User: My target is a bacterial VOC domain-containing protein: MLLKQIESVVLFVQDIDATAIWYAELFQTEVQYENHHYAFIRTPGCLIGFHPQDSKCPGGAGGATVYWEVADLQDAIRRLEQRGAVLYRGPIVTSLGATAAMLLDPFGCTIGLNQSHPHSEQALQTLPSVSQQPKPMPGE
My starting design is a 73-residue minibinder: NLNDPGAIYPNMVLFKYESPDGTIRLRARIITFRTEEEREARQAEAIAAGEQRARDNGQTITSTRVVKLPPIQ
Where does it sit?

Reply: It lays three strands over the target helix bearing D17, A18, I21 and W22. Binder M12, L14, L26, A28 and V67 pack against this helix, while binder K16, R27 and R65 form salt bridges with target D17, E30 and D15, respectively. From a binder loop, L69 reaches target P106 and F107. All structures and binding outcomes here are computed rather than measured.

User: What does Q to R at position 73 do?

Reply: Predicted binding is essentially unchanged. The binder's terminal glutamine only grazes target V86, and arginine finds no lasting partner, so the starting design stays.

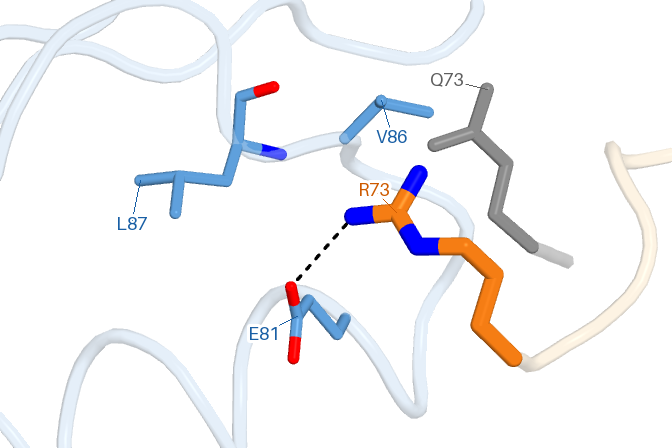
Q to R at position 73 near target E81, V86 and L87, with the old side chain gray, the new one orange and target residues blue. The close-ups each come from a single predicted structure, whose polar contacts are dashed; the text counts only contacts that most of the models share.

User: And R to H at position 65?

Reply: This is predicted to diminish binding sharply. On the binder's third strand, the salt bridge to target D15 gives way to a hydrogen bond, plus packing on target D17. Shorter and mostly neutral, histidine probably suits this acidic patch less well.

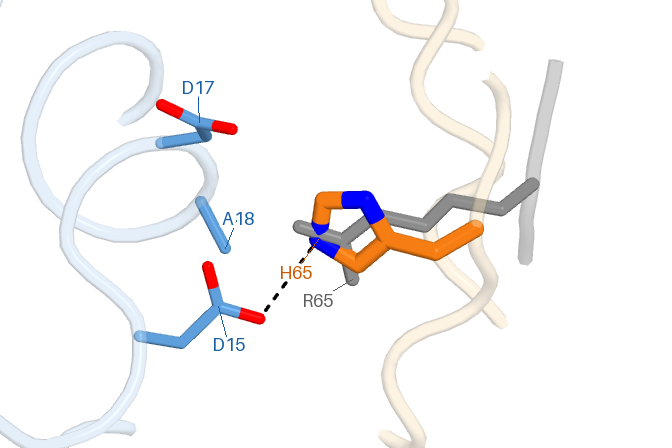
R to H at position 65, with target D15, D17 and A18.

User: What about A to S at position 28?

Reply: The mutation is predicted to boost binding, giving the best design so far. Serine keeps alanine's contact with target I21 and adds hydrogen bonds to target E25, one involving backbone. Its hydroxyl seems to give the second strand a polar attachment with little extra bulk.

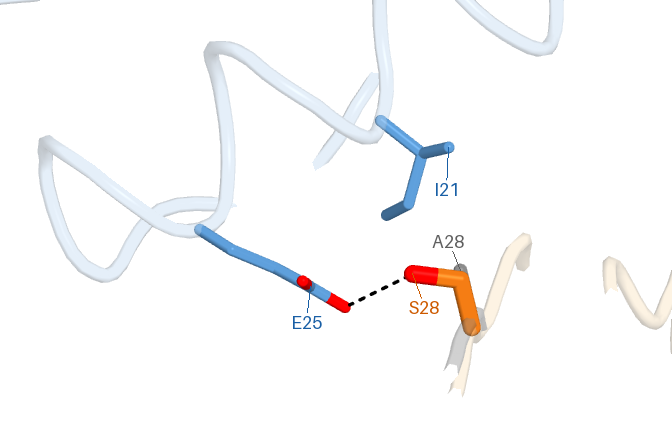
A to S at position 28, with target I21 and E25.

User: On that design, L to F at position 14?

Reply: It is predicted to diminish binding, so leucine stays. This first-strand position still touches target D17 and I21 but loses A18. Binder S28 also loses a hydrogen bond, and binder V67 and L69 lose packing, suggesting that the ring unsettles the surrounding fit.

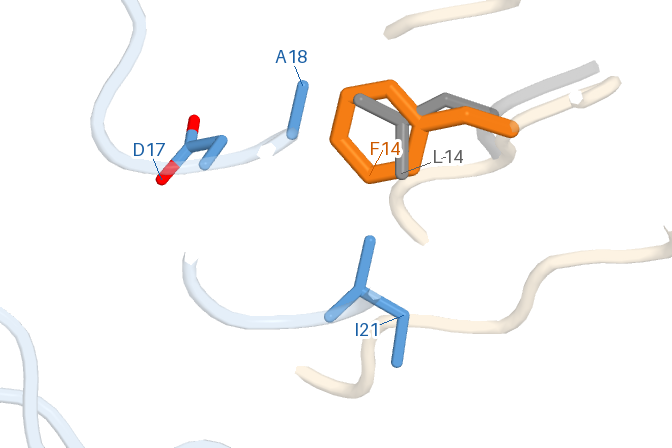
L to F at position 14, with target D17, A18 and I21.

User: How does P to Q at position 10 fare?

Reply: It is predicted to boost binding and joins S28 in the best design so far. On the first strand, proline skims target G84, while glutamine skims target Q82, R83 and G84. Binder P70 gains target G84 as binder L69 loses target F107. These small shifts do not clearly explain the gain.

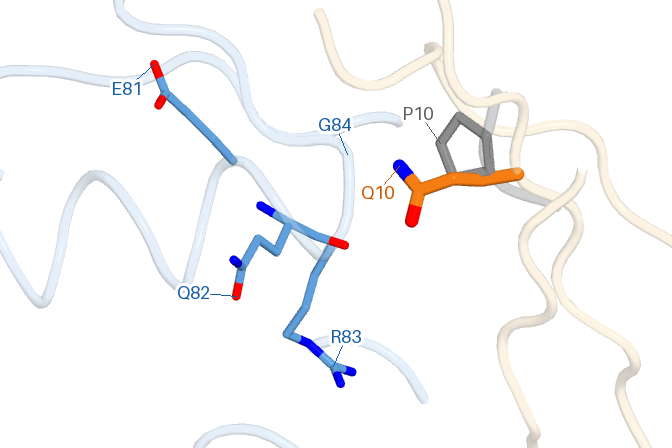
P to Q at position 10, with target E81, Q82, R83 and G84.

User: Suppose we combine L to R at position 14, R to E at position 25, R to G at position 27 and V to D at position 67?

Reply: Together they are predicted to diminish binding greatly, and the binder cannot be placed reliably. Charges replace binder L14 and V67, which packed on target A18, and glycine cannot keep the salt bridge to target E30. Any of these could contribute.

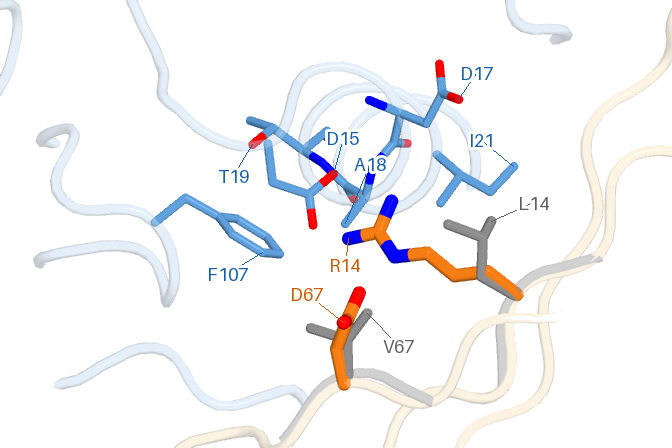
L to R at position 14 and V to D at position 67, overlaid on the earlier pose near target D17, A18 and I21.

User: What about L to E at position 26?

Reply: That is predicted to diminish binding severely. Leucine on the second strand packs against target D17, I21, V31 and Y33. Glutamate hydrogen-bonds to Y33 but loses V31 and brings its negative charge close to D17, a likely source of repulsion.

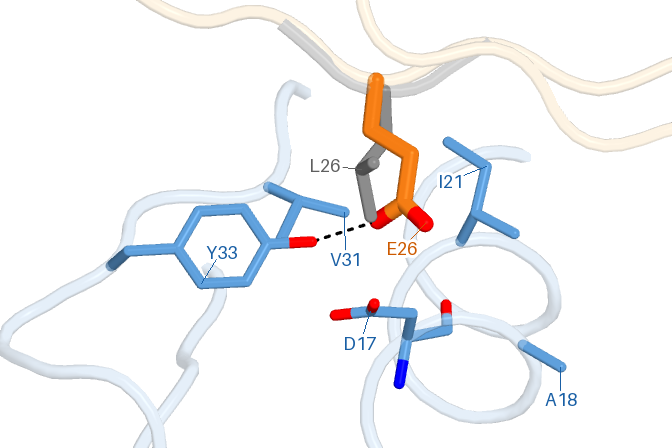
L to E at position 26, with target D17, I21, V31 and Y33.

User: And L to K at position 14, R to F at position 27, S to D at position 28 and V to L at position 67?

Reply: This set is predicted to diminish binding greatly, leaving no trustworthy pose. Losing the salt bridge to target E30, or putting aspartate beside acidic target E25, might hurt, but the effects cannot be separated.

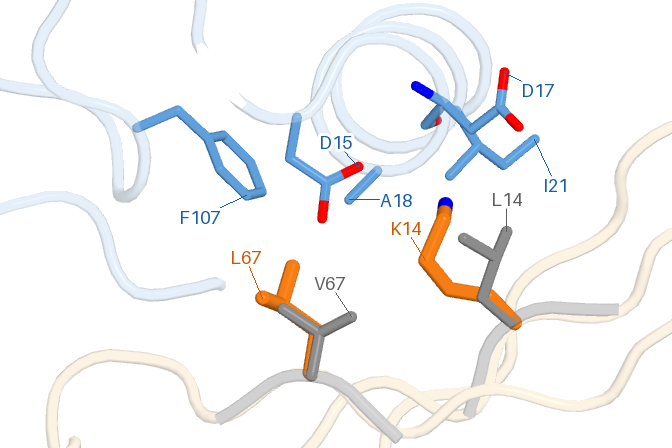
L to K at position 14 and V to L at position 67, overlaid on the earlier pose near target D17, A18 and I21.

User: What happens with R to P at position 65?

Reply: Proline is predicted to diminish binding steeply. The salt bridge to target D15 disappears with nothing in its place, and binder L26 loses target Y33. Lacking a backbone NH, proline may also disturb the strand.

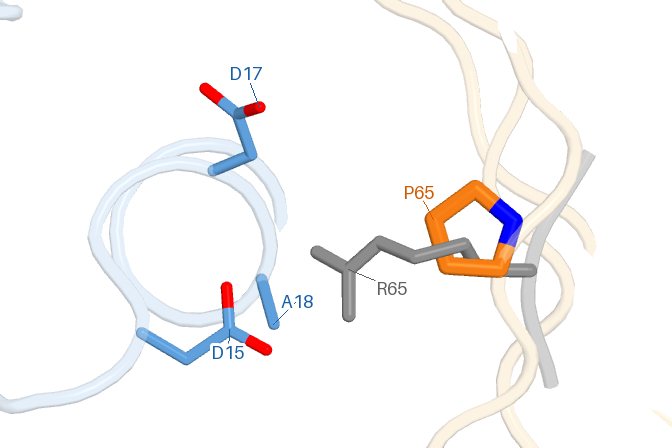
R to P at position 65, with target D15, D17 and A18.

User: And L to Q at position 69?

Reply: It is predicted to diminish binding strongly. Leucine rests on target P106, whereas glutamine makes no stable contact. Binder M12, P70 and I72 also let go of target W22, G84 and Q82, respectively, so the loop may need a hydrophobic anchor.

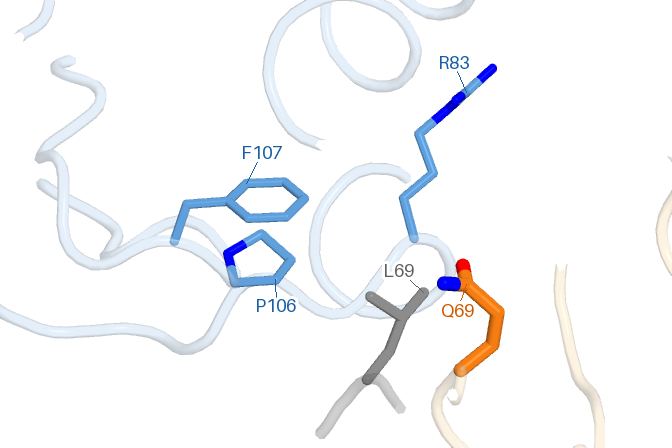
L to Q at position 69, with target R83, P106 and F107.

User: How about S to D at position 28, I to E at position 30, R to W at position 65 and V to F at position 67?

Reply: The combination is predicted to diminish binding drastically, and no dependable pose emerges. It removes both the serine that bonds to target E25 and the arginine that pairs with target D15, though no single mutation can be blamed.

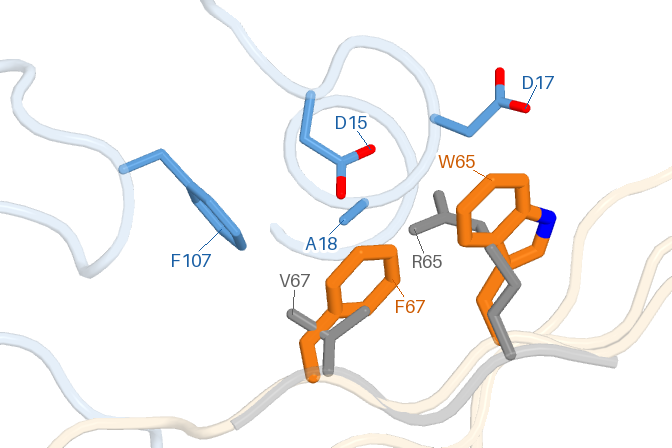
R to W at position 65 and V to F at position 67, overlaid on the earlier pose near target D15, A18 and F107.

User: What of L to M at position 26 with L to V at position 69?

Reply: The pair is predicted to diminish binding sharply. Methionine retains target D17, I21, V31 and Y33, and valine retains target P106, so the contacts leave this drop unexplained.

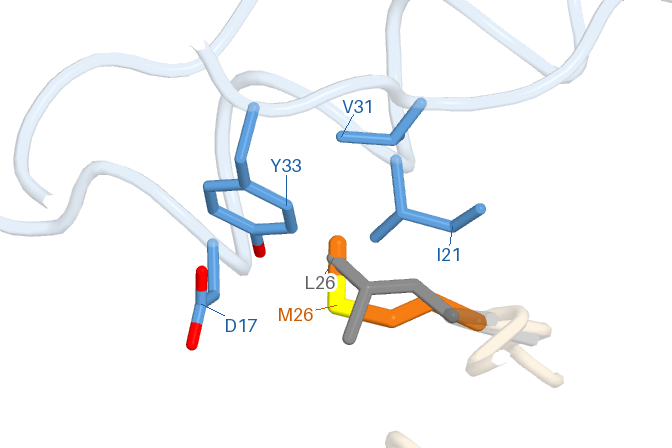
L to M at position 26, with target D17, I21, V31 and Y33.

User: And L to W at position 26?

Reply: Tryptophan is predicted to diminish binding greatly. It loses target V31, binder K16 loses its salt bridge to target D17, and binder S28 comes off target I21. Although binder L69 regains target F107, the large ring appears to fit poorly.

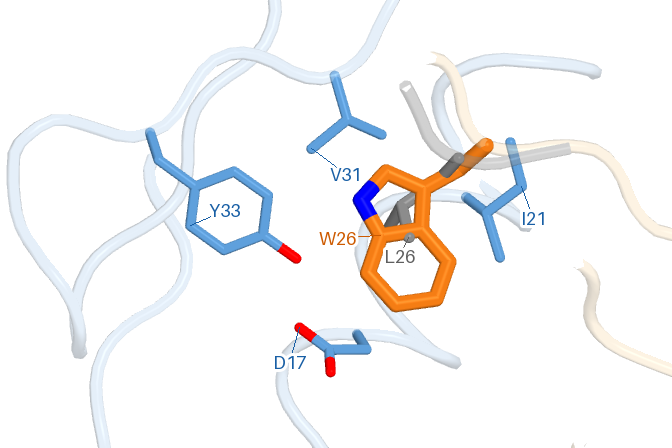
L to W at position 26, with target D17, I21, V31 and Y33.

User: What about N to P at position 3, D to N at position 4, R to K at position 25 and L to F at position 69?

Reply: These are predicted to boost binding, and all four enter the best design so far. Where binder L69 touched only target P106, phenylalanine also reaches W22, G84 and F107. Binder Q10 gains hydrogen bonds to the backbone of target Q82 and G84. Binder positions 3 and 4 have no steady partner, and 25 still only brushes target E30. The ring filling an aromatic patch is a plausible cause, but this design does not isolate it.

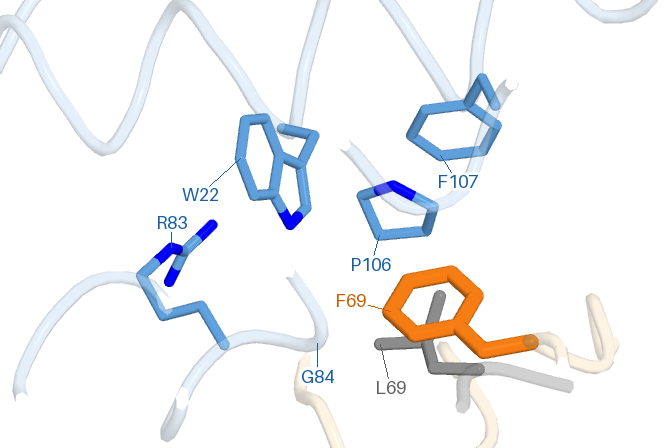
L to F at position 69, with target W22, G84, P106 and F107.

User: Next, Q to Y at position 59 with I to R at position 72?

Reply: This pair of loop mutations is predicted to boost binding, and both carry forward. Binder R72 packs against target V86, where isoleucine had no lasting contact, and binder I24 picks up target Y33. Position 59 engages the target neither before nor after. Arginine's reach may help, though the credit cannot be divided.

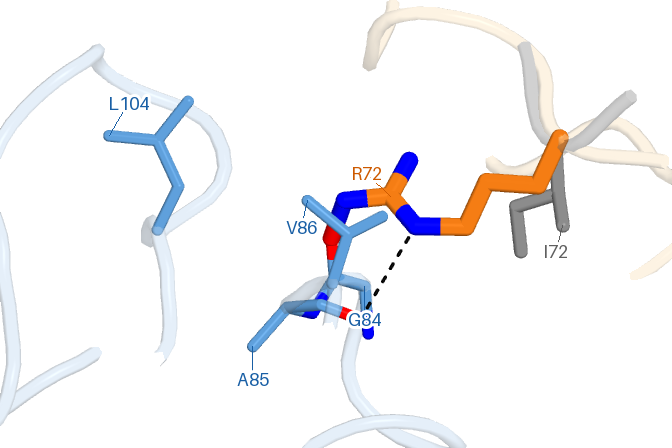
I to R at position 72, with target G84, A85 and V86.

User: What does F to A at position 69 do?

Reply: It is predicted to diminish binding severely. Packing on target W22, G84, P106 and F107 vanishes and the binder shifts, its Q10 losing the hydrogen bonds and its M12 losing target W22. This supports an anchoring role for binder F69, which stays.

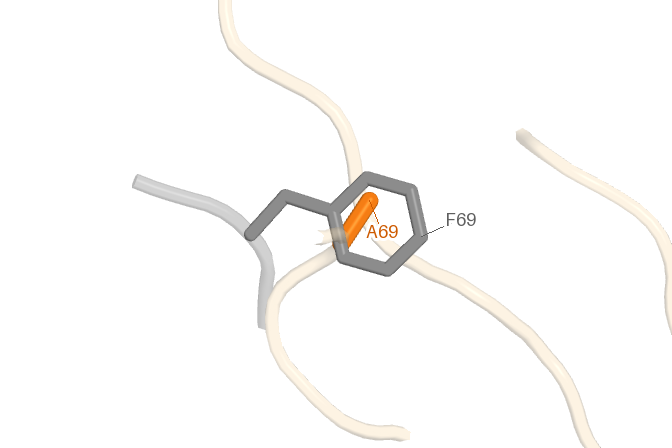
F to A at position 69, with the old binder overlaid on the new pose.

User: And Q to R at position 10, S to F at position 28, F to L at position 69 and R to A at position 72?

Reply: Together these are predicted to diminish binding greatly. Binder R10 hydrogen-bonds to the target backbone at E81 instead of Q82 and G84, and binder F28 touches target E25 without hydrogen bonding. Binder L69 keeps only target F107, and binder A72 loses target V86. The losses may add up.

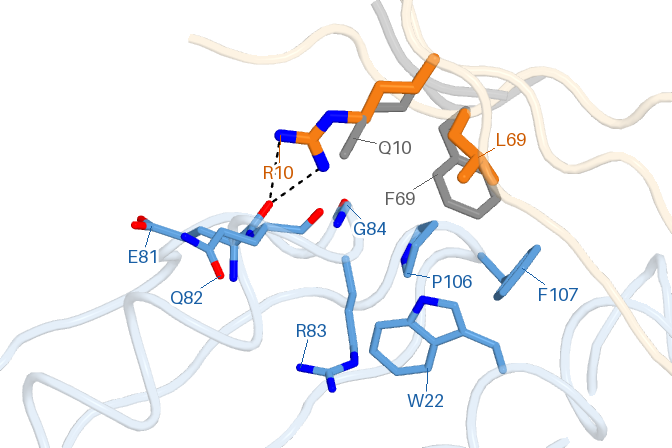
F to L at position 69 and Q to R at position 10, with target W22, E81, G84 and F107.

User: How about L to F at position 26?

Reply: The mutation is predicted to diminish binding. The ring trades target V31 for Y33, while binder I24 loses that tyrosine and binder K16 loses its salt bridge to target D17. As with tryptophan, bulk probably displaces the neighbors.

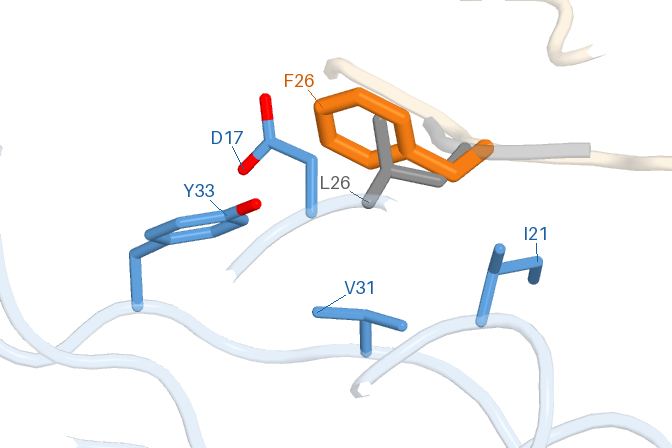
L to F at position 26, with target D17, I21, V31 and Y33.

User: Which design is best overall?

Reply: It carries P3, N4, Q10, K25, S28, Y59, F69 and R72, which together are predicted to boost binding greatly over the start, with a confidently modelled interface: NLPNPGAIYQNMVLFKYESPDGTIKLRSRIITFRTEEEREARQAEAIAAGEQRARDNGYTITSTRVVKFPPRQ

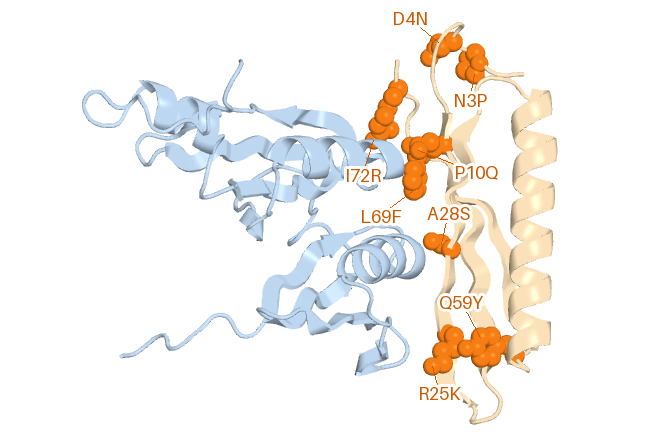
The final complex, with the target pale blue, the binder pale orange and side chains that differ from the start as orange spheres.

User: So what does this target want from a binder?

Reply: The predictions favor a hydrophobic center of binder M12, L14, L26 and V67 over target A18 and I21, with an aromatic anchor at binder position 69 against target W22, P106 and F107. Around it, they favor positive side chains at binder positions 16, 27 and 65, facing target D17, E30 and D15, though only 65 is varied alone. A small hydrogen-bonding residue suits binder position 28, glutamine suits 10, and a long side chain may help at 72.

They disfavor aromatic rings at binder positions 14 and 26, negative charge at 26, loss of the salt bridge at 65, and a small or polar residue at 69.